The target is small ribosomal subunit protein bS6 from Bifidobacterium longum: MMSAHKYELMFIADPELDERGLKKLTEQYLELVTKEGGSFDEPDYWGRRKLAYEIAGKTEGNYVVVKYTAEPATSDELDRVLNLNESVIRTKILRKG

The starting design is a 64-residue minibinder: QRPMTRAEKEDLLAFLANMYGVMAAGQEAERKGLPEDGPNIKLSPETVEQILEMMARLRRELAQ

The site spans the target's β-strands and adjoining loops. Target Met10, Ile12, Trp46, Tyr63, Val65 and Leu94 offer nonpolar surface, alongside charged Glu8, Asp44, Arg49, Arg90, Lys92 and Lys96. The binder meets it with two helices and their connecting loop. All structures and outcomes here come from comparing computed models, not from measurement.

## Trial 1: Asp11→Glu/Ala14→His

In the binder's first helix, Asp11 forms a salt bridge with target Arg90, while Ala14 only grazes target Tyr53 and Ile55. Predicted binding is much stronger, and both substitutions are kept. His14 rests against target Tyr53, Glu11 trades Arg90 for target Ile55, and binder Phe15 and Met19 extend their contacts. The histidine ring may fill space that alanine leaves open, though either substitution could be responsible.

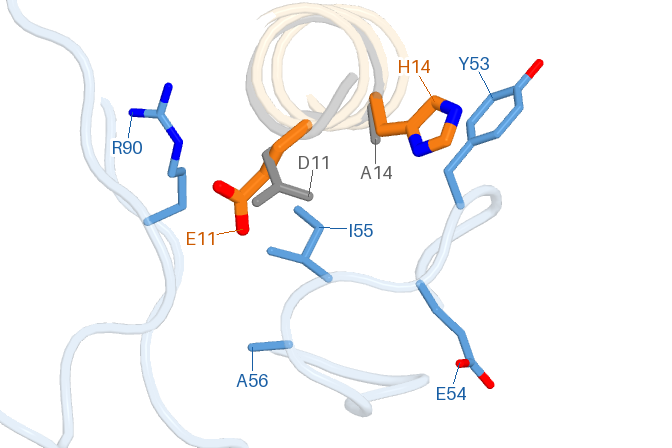
Asp11→Glu/Ala14→His, with old side chains gray, new ones orange, and target residues, including Tyr53, Ile55 and Arg90, blue. Dashes in these pictures mark polar contacts in a single prediction; the text goes by what most predictions agree on, which may be fewer bonds.

## Trial 2: Asn18→Ala/Lys42→Arg

Binder Asn18, in the first helix, hydrogen-bonds to the backbone of target Ala52 and Tyr53; Lys42, in the loop, scarcely reaches the target. The variant falls far behind the best design so far in the prediction. It cannot be placed reliably, so its contacts are unknown, but alanine lacks the amide needed for those bonds.

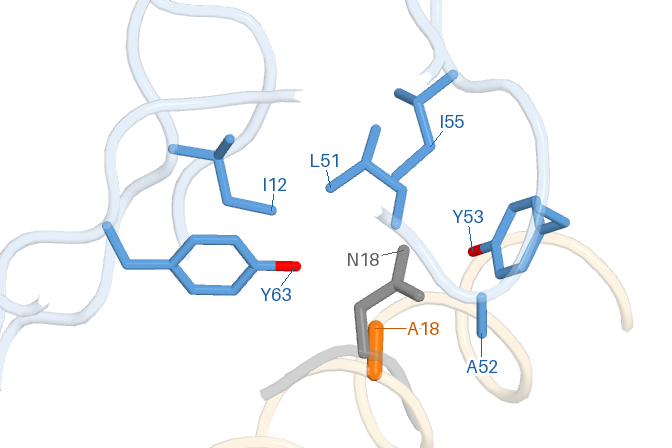
Asn18→Ala near target Leu51, Ala52 and Tyr53.

## Trial 3: Glu8→Asp/Gly38→Asn

Neither binder residue, Glu8 in the first helix or Gly38 in the loop, touches the target consistently. This pair comes out ahead in the prediction and is carried forward. Asn38 hydrogen-bonds to the backbone of target Tyr45 and Trp46, while Asp8 makes no lasting contact. Fastening the loop to a target strand plausibly helps, although Asn38 is not tested alone.

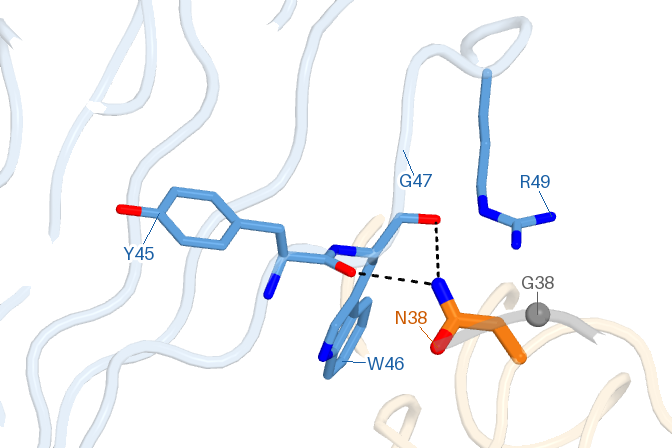
Gly38→Asn near target Tyr45 and Trp46.

## Trial 4: Ile41→Asn/Ile51→Met/Met54→Phe

The binder's loop residue Ile41 lies against target Trp46. In its second helix, Ile51 touches target Met10, and Met54 touches target Lys92 and Leu94. The result is a much poorer predicted binder. Asn41 adds a hydrogen bond to target Arg49, but Met51 nearly loses Met10 and Phe54 loses Leu94. The polar gain apparently cannot repay the lost nonpolar packing.

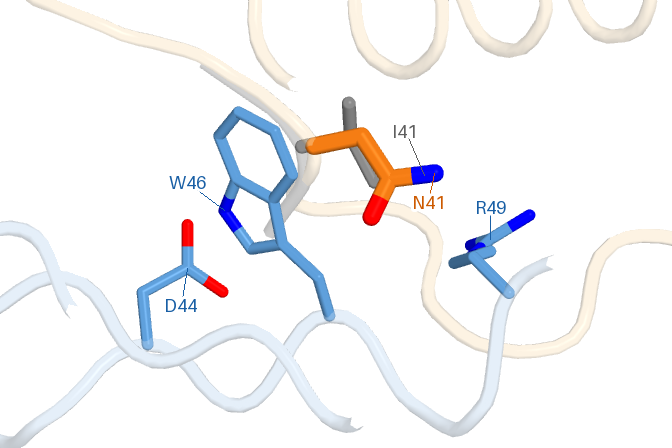
Ile41→Asn near target Trp46 and Arg49.

## Trial 5: Leu12→Gln/Met23→Trp/Lys42→Arg

In the binder's first helix, Leu12 brushes target Arg90 and Lys92. Binder Met23 rests on target Trp46, which binder Lys42 only skims. The variant outperforms the best design so far in silico and replaces it. Gln12 hydrogen-bonds to Arg90, Trp23 lies against Trp46, and Arg42 forms a salt bridge with target Asp44. Turning two marginal contacts into polar pairings may explain the gain, as may the broader aromatic surface.

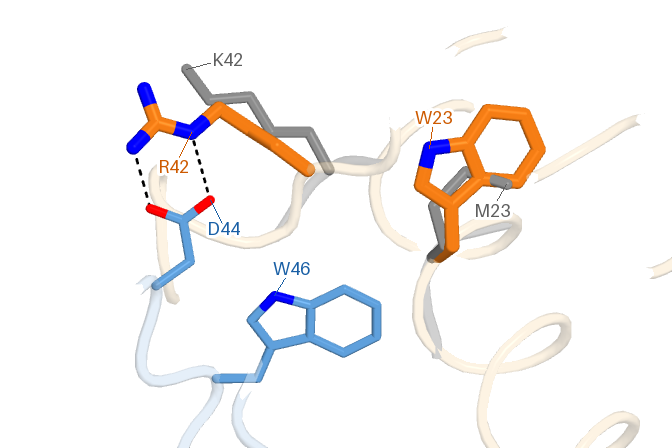
Lys42→Arg and Met23→Trp near target Asp44 and Trp46.

## Trial 6: Ile41→Tyr/Ser44→Asp

In the binder's loop, Ile41 contacts target Trp46, and Ser44 hydrogen-bonds to target Glu8 through both backbone and side chain. Predicted binding is far weaker. Tyr41 gains a hydrogen bond to target Arg49, and Asp44 gains salt bridges with target Lys67 and Lys96. However, the new carboxylate sits close to target Glu8, so repulsion, or the bulk of tyrosine, may outweigh these additions.

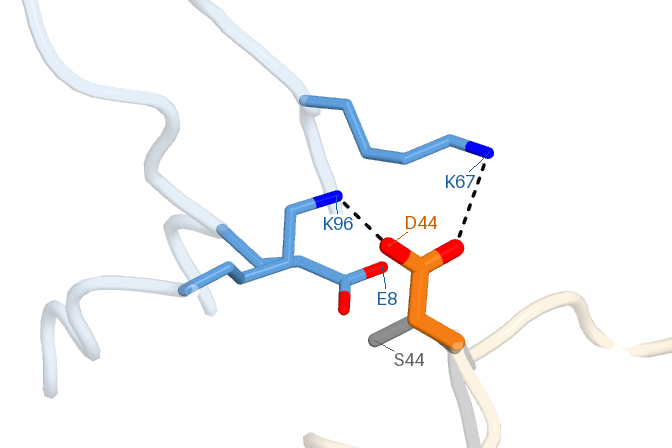
Ser44→Asp near target Glu8, Lys67 and Lys96.

## Trial 7: Glu11→Tyr/Leu43→Phe/Ser44→Asn

Binder Glu11 now has a salt bridge with target Arg90. In the loop, Leu43 nestles against target Met10, Trp46 and Val65, and Ser44 bonds to target Glu8. The variant underperforms heavily in silico. No dependable arrangement emerges, so contacts cannot explain why; losing a charge and crowding the loop are both possibilities.

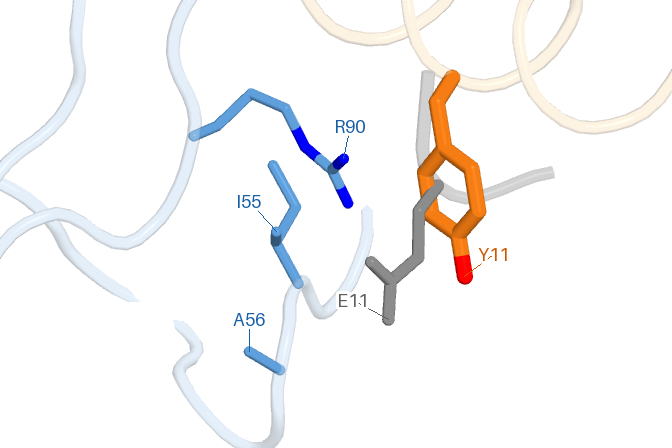
Glu11→Tyr near target Ile55, Ala56 and Arg90.

## Trial 8: Asp8→Arg/His14→Tyr

The backbone of binder Asp8 hydrogen-bonds to target Arg90, while His14 touches target Tyr53 and bonds to the backbone of target Glu54. Together the substitutions are predicted to be harmful. Tyr14 keeps the Tyr53 contact, but both hydrogen bonds disappear. A ring alone may be insufficient at position 14, and Arg8 may be repelled by target Arg90.

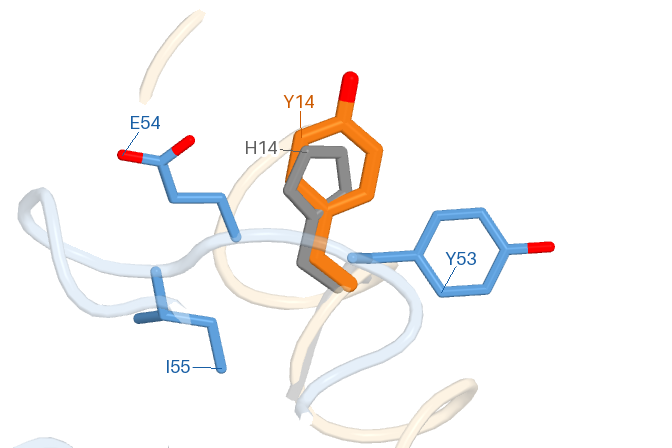
His14→Tyr near target Tyr53 and Glu54.

## Trial 9: Asp8→Ser/Gln50→Arg

Binder Asp8 bonds to target Arg90. Gln50, in the second helix, touches target Leu94 and hydrogen-bonds to target Lys96 and the Arg95 backbone. This pair comes out far behind in the prediction. Arg50 loses the Lys96 bond, and binder positions 8 and 12 lose theirs to Arg90. Unlike glutamine, arginine's side chain cannot accept a hydrogen bond from lysine, which probably contributes.

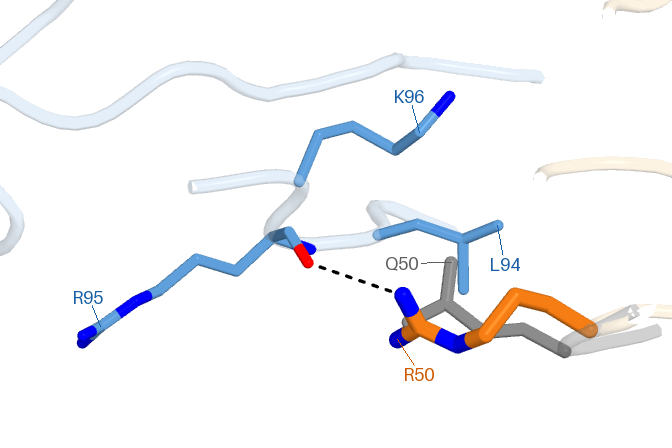
Gln50→Arg near target Leu94, Arg95 and Lys96.

## Trial 10: Glu11→Asp/Asp37→Tyr/Arg42→Lys

Binder Glu11 and loop residues Asp37 and Arg42 form salt bridges with target Arg90, Arg49 and Asp44, respectively. Predicted binding is weaker. Asp11 and Lys42 preserve their bridges, but Tyr37 finds no steady partner, and binder Asp8, Gln12 and His14 lose hydrogen bonds. The cost may lie in the missing bridge or in a less secure first helix.

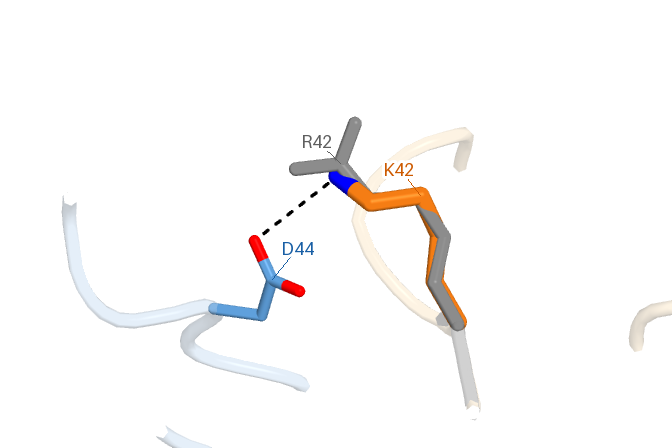
Arg42→Lys near target Asp44.

## Trial 11: Gln12→Asp/Ile41→Ala

Binder Gln12 hydrogen-bonds to target Arg90, and Ile41 leans on target Trp46. The variant is a poorer predicted binder. Asp12 forms salt bridges with target Arg90 and Lys92, and Ala41 still reaches Trp46, yet binder Phe15, Met19 and Leu43 each lose a contact. Packing seems to matter more here than extra charge pairs.

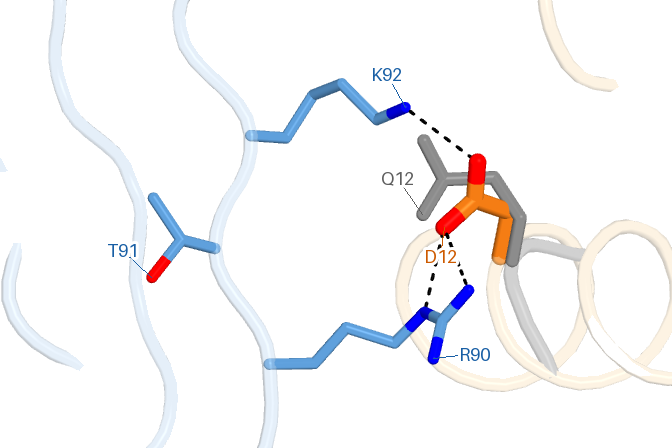
Gln12→Asp near target Arg90 and Lys92.

## Trial 12: Ile41→Met/Ser44→Gln

Binder Ile41 and Ser44 engage target Trp46 and Glu8, respectively. In silico, their replacements underperform by a wide margin. Met41 adds contact with target Arg49, while Gln44 touches target Glu8 and Lys67 but makes neither of serine's hydrogen bonds. Glutamine may be too long to reproduce that close pairing.

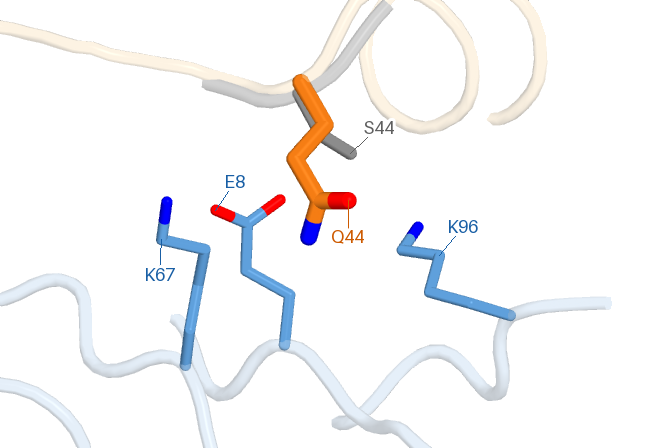
Ser44→Gln near target Glu8 and Lys67.

## Trial 13: Asn18→Trp/Asn38→Phe/Leu43→Tyr

Both binder asparagines hydrogen-bond to the target's backbone, and Leu43 contacts target Met10, Trp46 and Val65. The combination is predicted to be very harmful. Its placement is too uncertain to assign contacts, but three large rings may fit poorly where smaller side chains sit close to the target.

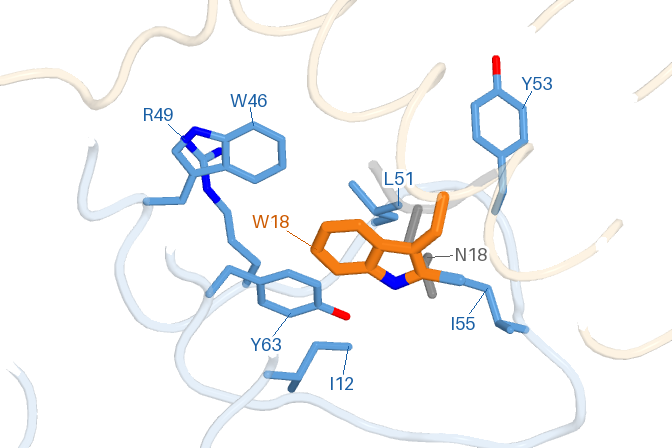
Asn18→Trp near target Leu51, Tyr53 and Tyr63.

## Trial 14: Gln12→Tyr/Trp23→Phe/Arg42→Leu

Binder Gln12 bonds to target Arg90, Trp23 rests on target Trp46, and Arg42 pairs with target Asp44. Predicted binding becomes much weaker. Tyr12 touches target Lys92 instead, while Phe23 and Leu42 make only glancing contact. All three earlier interactions fade, and any of these losses could contribute.

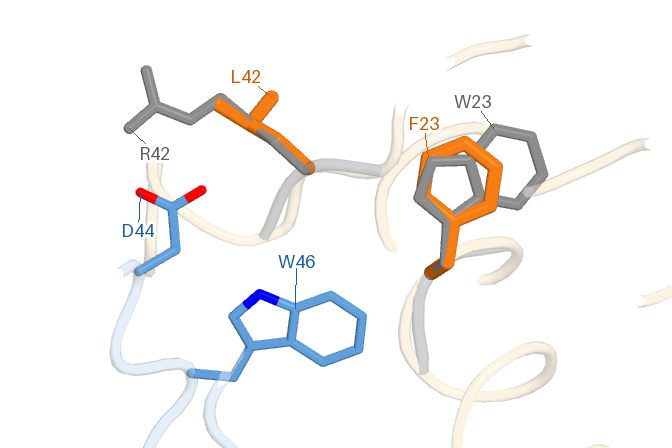
Arg42→Leu and Trp23→Phe near target Asp44 and Trp46.

## Trial 15: Asn18→Ala/Asn38→Ala/Arg42→Lys

Binder Asn18 bonds to the backbone of target Ala52 and Tyr53, Asn38 to that of target Tyr45 and Trp46, and Arg42 pairs with target Asp44. The prediction puts this variant far behind. Ala18 retains only target Tyr63, Ala38 has no consistent contact, and Lys42 makes a backbone hydrogen bond in place of the salt bridge. Removing both amides probably loosens the helix and loop together.

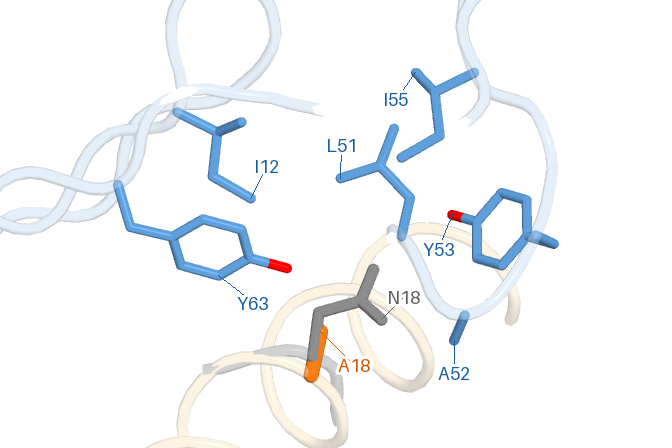
Asn18→Ala near target Ala52, Tyr53 and Tyr63.

## Trial 16: Phe15→Val/Asn40→Asp

From the binder's first helix, Phe15 contacts target Met10, Phe11, Ile12, Ile55, Arg90, Thr91 and Lys92. Loop residue Asn40 touches target Asp44 and bonds through its backbone to target Trp46. A far poorer predicted binder results. Val15 reaches only Arg90, and Asp40 almost disengages. Valine is probably too small for this patch, and Asp40 may be repelled by target Asp44.

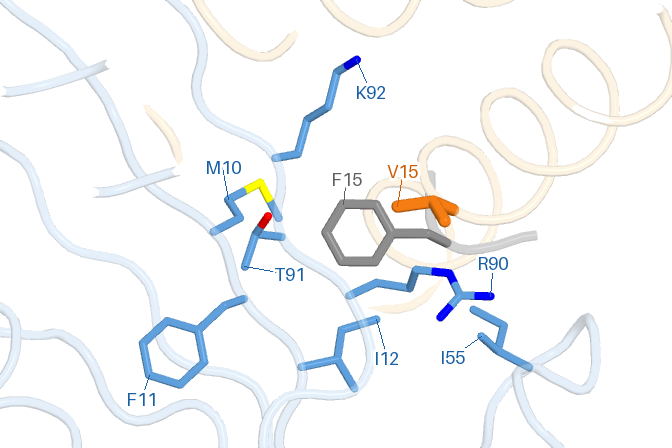
Phe15→Val near target Met10, Ile12 and Arg90.

## The final design

The best design overall combines the substitutions of trials 1, 3 and 5, and its predicted binding is much stronger than the starting design's: QRPMTRADKEEQLHFLANMYGVWAAGQEAERKGLPEDNPNIRLSPETVEQILEMMARLRRELAQ

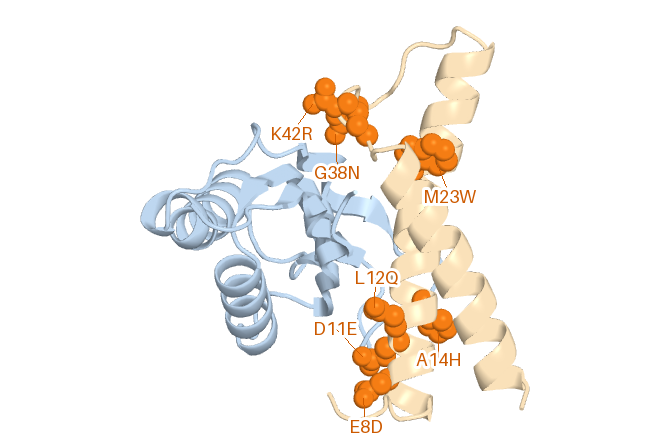
The final complex, with the target pale blue, the binder pale orange, and side chains that differ from the start as orange spheres.

## What the target wants

Because every trial changes several residues, preferences at single positions remain inferences. The predictions favor a nonpolar center on the binder: aromatic Phe15 over target Met10 and Ile12; Met19, Val22, Trp23, Ile41 and Leu43 around target Trp46; and Ile51 and Met54 against target Met10 and Leu94.

Around this center, they favor well-fitted polar side chains. Binder His14, Asn18 and Asn38 bond to the target's backbone, small Ser44 to target Glu8, and the amides of Gln12 and Gln50 to target Arg90 and Lys96. Acidic binder residues 11 and 37 complement target Arg90 and Arg49, while basic residue 42 complements target Asp44.

The predictions disfavor variants that shrink binder Phe15, remove the backbone-bonding amides, replace Ile41 or Ser44, put a ring at position 43, or bring like charges together. An added salt bridge is no assurance of stronger predicted binding when existing packing or hydrogen bonds are lost with it.